Q: What surface of the target does this antibody cover? The target is a transposase, or possibly one domain of it.

Target sequence: MDILRHSYRKKGQIEFWFDEFPHSPAVLTPIRHYYFVRYVKWSRHDPPVTRKDLEKMEILANTMLGTLQDYRKRKAYKSPLS

Starting heavy and light variable domains: VH: QVQLVQSGAEVKKPGASVKVSCKASGYTFTDYKMHWVRQAPGQGLEYMGWINPRNGRTNYAQKFQGRVTMTRDTSISTVYMEVRRLRSDDTAVYYCATLGRRLAVWGQGTLVTVSS VL: DIVMTQSPSSLSASVGDRVTITCRASQNIYFLLHWYQHEPGKAPKLLIYAADKLAGGVTSRFSGSGSGTDFTLTISTLQPEDFATYYCLQSAGLTFTFGGGTKVDIK

A: It covers the target's N-terminal end, a helical face bearing K56, I59, L60 and T63, and nearby L68 and R72. Light-chain Y30, F31 and L32 lie against the helical surface, while heavy-chain R102 and light-chain K53 form salt bridges with target D2 and E20. Numbering runs sequentially along each chain, without an antibody numbering scheme. All structures and binding outcomes here are computed, not measured.

Q: Is heavy-chain R101->L positive, negative or null for affinity?

A: Positive, by prediction. This CDR-H3 position rests against target T63 with either side chain, and leucine may suit it by keeping nonpolar contact without bringing a charge. Elsewhere, heavy-chain D31 now meets target H6, and heavy-chain Y32 and K33 hydrogen-bond to the backbone of target L4 and M64, respectively. Light-chain Q27 loses its hydrogen bond to target R72. This design becomes the parent sequence.

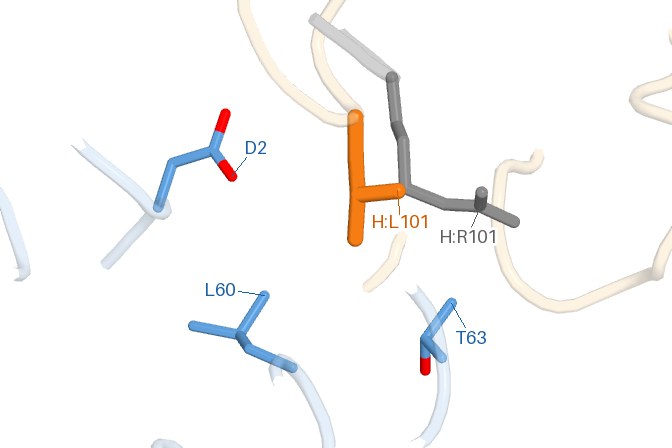
Heavy-chain R101->L is shown near target D2, L60 and T63, with the old side chain gray, the new one orange and target residues blue. Here and below, any dashes link polar atoms that lie close in one sampled model; a bond that most other predictions lack is treated as absent in the text.

Q: Would heavy-chain R102->Y count as an affinity-maturing mutation?

A: No, it is predicted to erode affinity sharply. The arginine lies against target D2, holding it through a salt bridge and a backbone hydrogen bond. With tyrosine, no reliable binding arrangement emerges, plausibly because a neutral ring cannot replace the charge pairing. R102 stays.

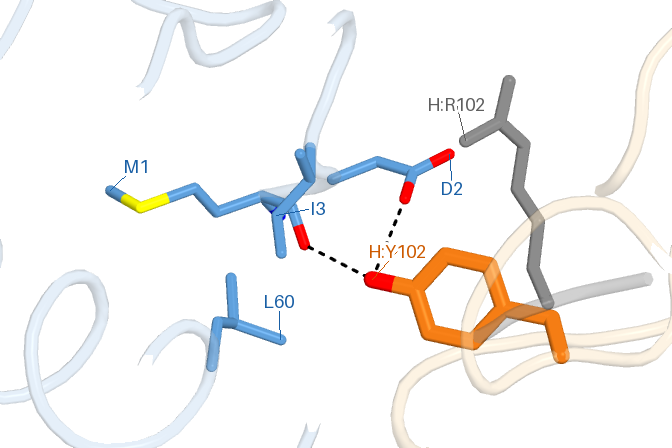
Heavy-chain R102->Y is shown with target M1, D2, I3 and L60.

Q: How does heavy-chain D31->R look for binding?

A: Very poor; predicted binding deteriorates greatly. The aspartate in CDR-H1 sits against target H6, whereas the arginine design cannot be placed on the target with confidence. A long, positive side chain may be unwelcome so near target R5. The mutation is dropped.

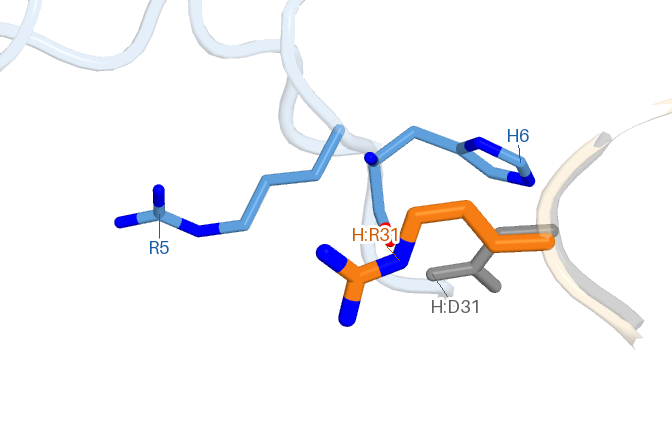
Heavy-chain D31->R is overlaid on the parent's pose beside target R5 and H6.

Q: Does the light-chain N28->Y design bind more tightly than the parent sequence?

A: No, predicted binding is essentially unchanged. The asparagine in CDR-L1 makes a backbone hydrogen bond to target R72, while tyrosine only grazes that residue. Heavy-chain D31 also loses contact with target H6. Neither interaction seems essential, but the ring brings no evident benefit, so the parent sequence stands.

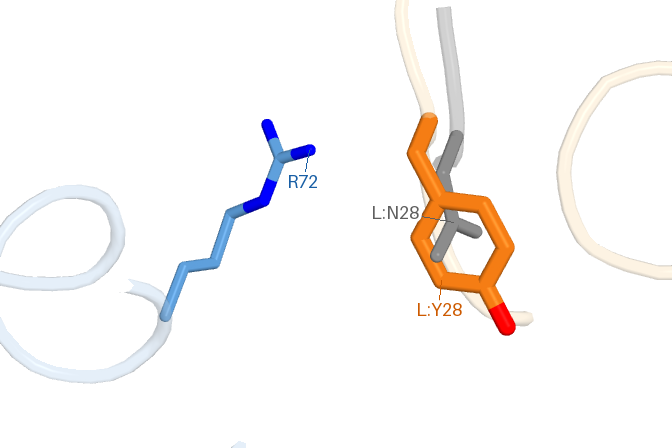
Light-chain N28->Y is shown beside target R72.

Q: Is the heavy-chain K33->F design worse at binding than the parent sequence?

A: Yes, it is predicted to be far worse. Lysine donates a hydrogen bond to the backbone of target M64. Phenylalanine has no side-chain donor and is bulkier, either of which could explain why its binding mode is left uncertain. K33 is kept.

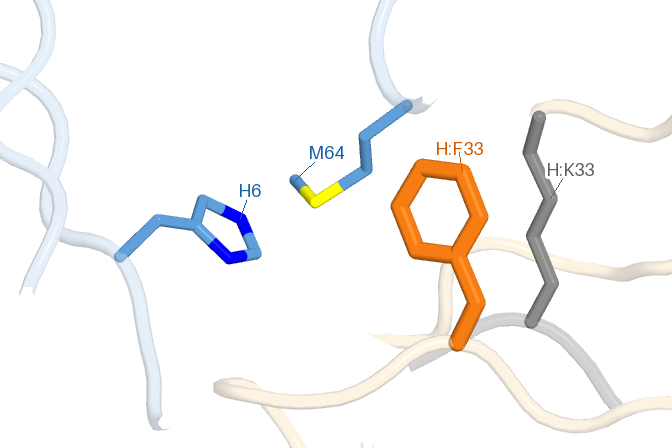
Heavy-chain K33->F is shown with target H6 and M64.

Q: How would you rate light-chain Y30->I for affinity?

A: Strongly negative, most likely. The tyrosine spreads across target I59, L68 and R72, and with isoleucine the prediction settles on no convincing complex. Being hydrophobic is apparently not enough: a shorter, branched side chain probably cannot span the same patch. The tyrosine remains.

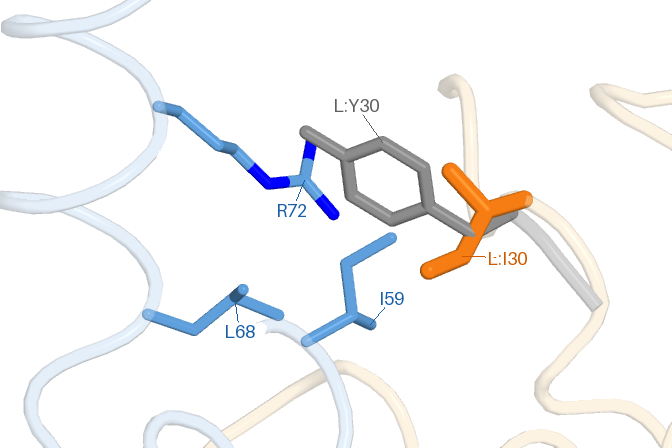
Light-chain Y30->I is overlaid on the parent's pose with target I59, L68 and R72.

Q: Would light-chain A50->I mature affinity?

A: No, a large loss is predicted. This CDR-L2 alanine just brushes target M1, yet the isoleucine design has no dependable fit to the target. So light a contact does not explain the loss, though there may be too little room for a larger side chain. A50 is retained.

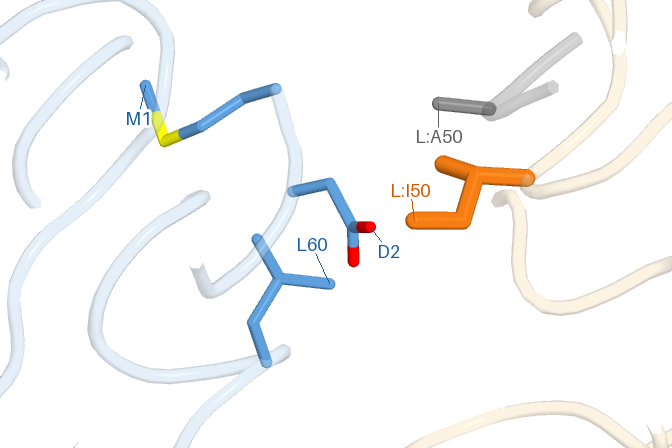
Light-chain A50->I is shown near target M1, D2 and L60.

Q: What is the outlook for binding with light-chain N28->D?

A: Promising: predicted binding improves. Aspartate keeps the backbone hydrogen bond to target R72, although heavy-chain D31 loses its contact with target H6. The likely advantage is a negative charge beside the arginine with almost no change in shape, something the neutral tyrosine could not offer. D28 joins heavy-chain L101 in the parent sequence.

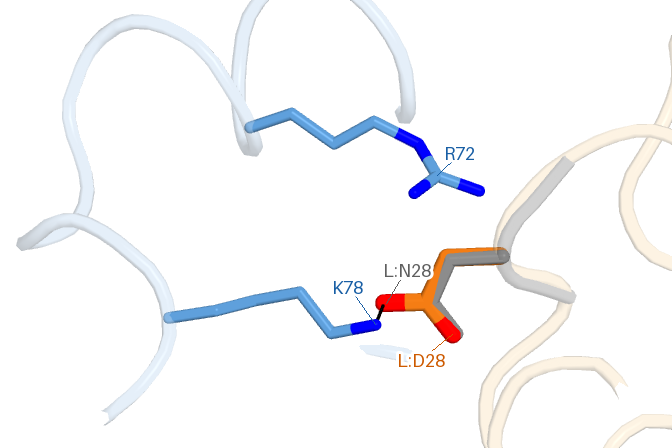
Light-chain N28->D is shown with target R72 and K78.

Q: Does heavy-chain K33->L give tighter binding than the parent sequence?

A: No, binding is expected to be much weaker. Leucine cannot make lysine's hydrogen bond to the backbone of target M64, and this design finds no trustworthy docking either. Since both nonpolar replacements fare badly, the missing donor or charge seems a better explanation than ring bulk alone. Lysine stays.

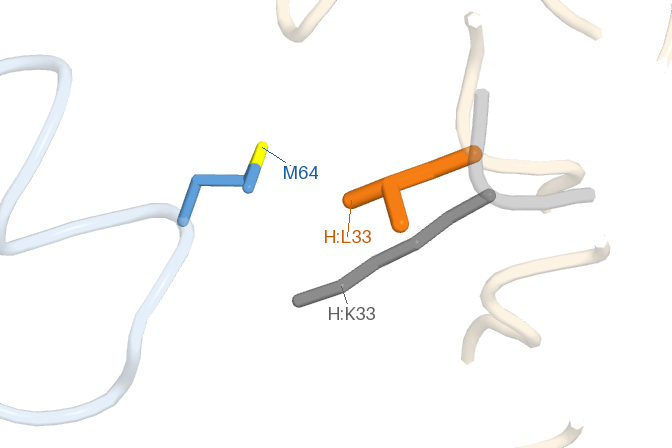
Heavy-chain K33->L is shown beside target M64.

Q: Does light-chain F96->M leave binding worse than in the parent sequence?

A: No, the two are comparable in the predictions. Neither side chain at this CDR-L3 position touches the target consistently, which may be why exchanging one hydrophobic residue for another matters little. The mutation is not carried forward.

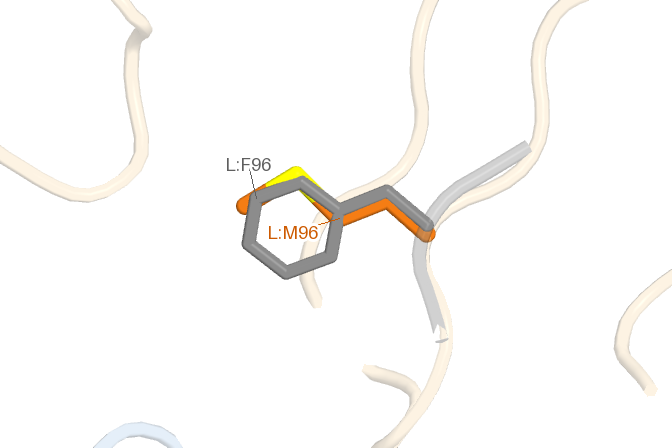
Light-chain F96->M is shown, with no target residue close enough to draw.

Q: Do you rate light-chain I29->P as positive, negative or null?

A: Negative for predicted affinity. Both residues only skim target R72, but the surrounding contacts shift. Light-chain Q27 and F31 gain contact with target R72 and M1, respectively, while light-chain L32 comes off target I59 and light-chain Y49 no longer rests on target D19. Proline restricts the backbone and may reshape CDR-L1 unfavorably. I29 is kept.

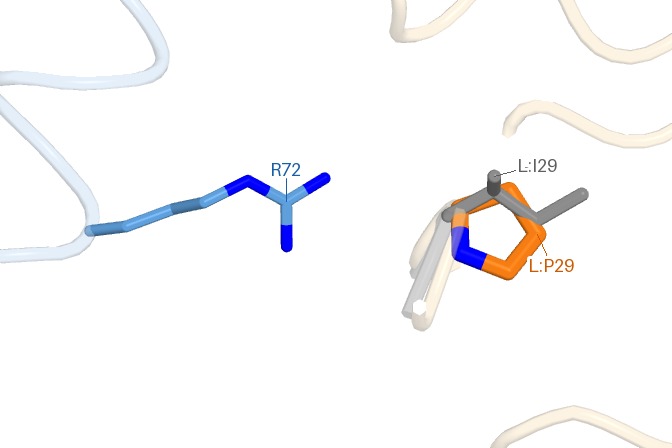
Light-chain I29->P is shown near target R72.

Q: Is heavy-chain Y32->Q an affinity-maturing change?

A: Yes, it is predicted to raise affinity substantially. Tyrosine both leans on target L4 and hydrogen-bonds to its backbone; glutamine keeps only the hydrogen bond. The contacts alone do not account for the gain, though a slimmer, flexible amide might meet the strand with less strain. Q32 enters the parent sequence.

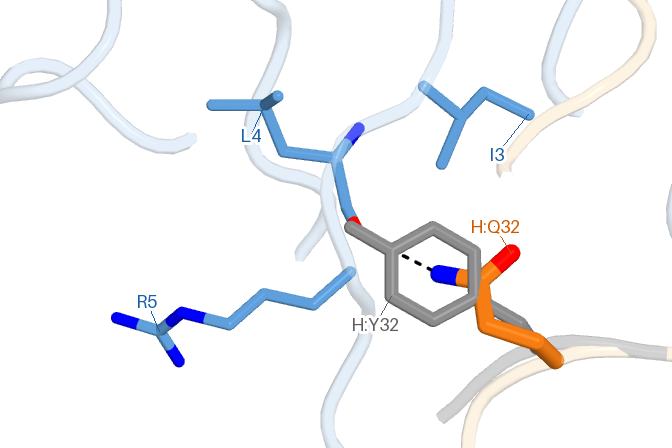
Heavy-chain Y32->Q is shown along target I3, L4 and R5.

Q: How does binding look with heavy-chain M34->I?

A: Unremarkable, with predicted binding about the same. Neither residue has a lasting contact with the target. A salt bridge between light-chain D28 and target R72, present in the parent sequence, disappears without evident cost, so that pairing may come and go. M34 stays.

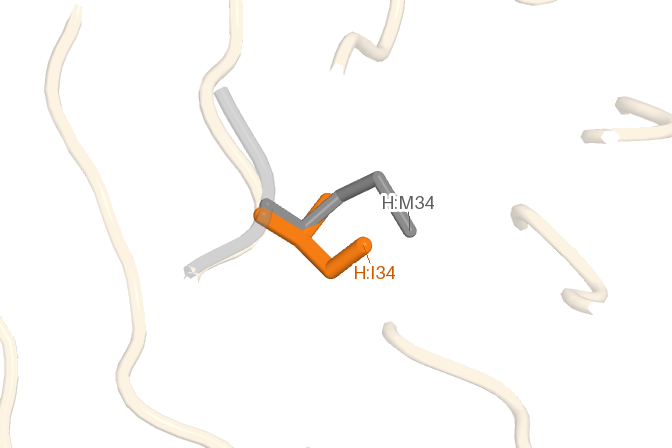
Heavy-chain M34->I is shown, with no target residue within drawing range.

Q: Does the light-chain S91->V design hold the target more tightly than the parent sequence?

A: No, modelled binding is weaker. Serine and valine both make only marginal contact with target T63, so the contacts leave the decline unexplained. Branching or loss of the hydroxyl might disturb CDR-L3. The serine is retained.

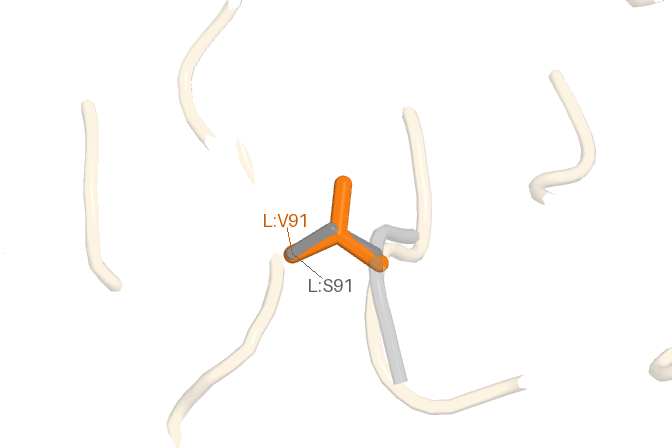
Light-chain S91->V is shown, with no target residue near enough to appear.

Q: Is heavy-chain L99->D worse for binding than the parent sequence?

A: Yes, much worse by prediction. The leucine lies at the fringe of target D2, and with aspartate no credible complex is found. Placing like charges together could be responsible, as could removing hydrophobic support from CDR-H3. The mutation is left out.

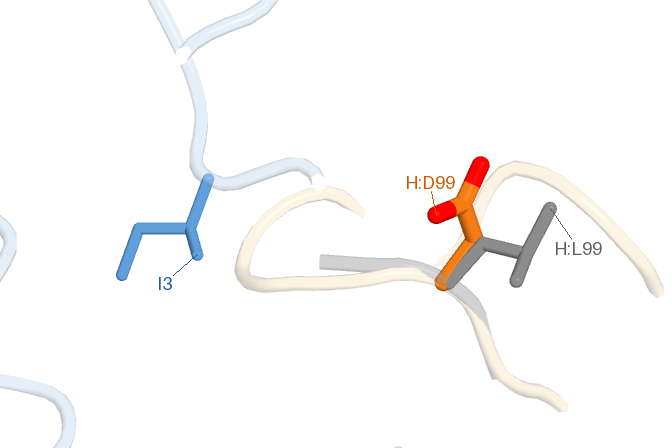
Heavy-chain L99->D is overlaid on the parent's pose near target I3.

Q: Which design is best overall?

A: The one combining heavy-chain R101->L and Y32->Q with light-chain N28->D. It is predicted to bind far better than the starting design, and its interface is modelled with confidence.

Final sequences: VH: QVQLVQSGAEVKKPGASVKVSCKASGYTFTDQKMHWVRQAPGQGLEYMGWINPRNGRTNYAQKFQGRVTMTRDTSISTVYMEVRRLRSDDTAVYYCATLGLRLAVWGQGTLVTVSS VL: DIVMTQSPSSLSASVGDRVTITCRASQDIYFLLHWYQHEPGKAPKLLIYAADKLAGGVTSRFSGSGSGTDFTLTISTLQPEDFATYYCLQSAGLTFTFGGGTKVDIK

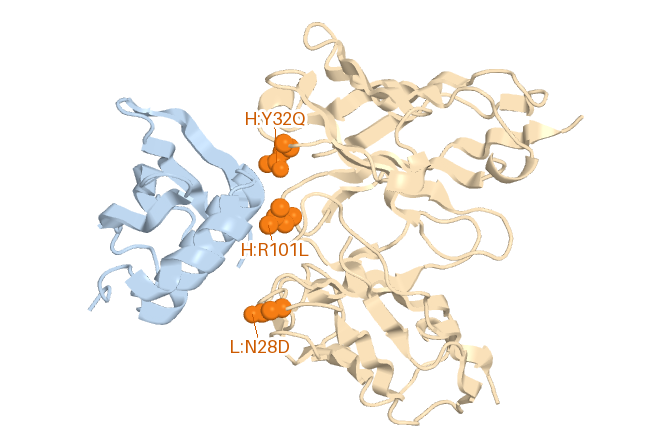
The whole final complex is shown with the target pale blue, the binder pale orange and side chains that differ from the start as orange spheres.

Q: What does this target want from a binder?

A: The predictions favor nonpolar coverage of its helical face, with matched charges and hydrogen bonds around it. Aromatic light-chain Y30 spans target I59, L68 and R72, and light-chain F31 covers target K56, I59 and L60. Leucines at light-chain 32 and heavy-chain 101 rest on target T63.

For charge, they favor heavy-chain R102 opposite target D2 and light-chain D28 beside target R72. For the target backbone at L4 and M64, they favor the polar side chains of heavy-chain Q32 and K33. Other contacts, untested by mutation, include light-chain K53 with target E20, light-chain Y49 with target M1, D2 and D19, and heavy-chain R54 with target Y8.

The predictions argue against nonpolar replacements for heavy-chain K33, trading heavy-chain R102 for tyrosine, or shrinking light-chain Y30 to isoleucine. They also disfavor arginine at heavy-chain 31, aspartate at heavy-chain 99, proline at light-chain 29, and larger branched side chains at light-chain 50 and 91, even where the original residue scarcely reaches the target.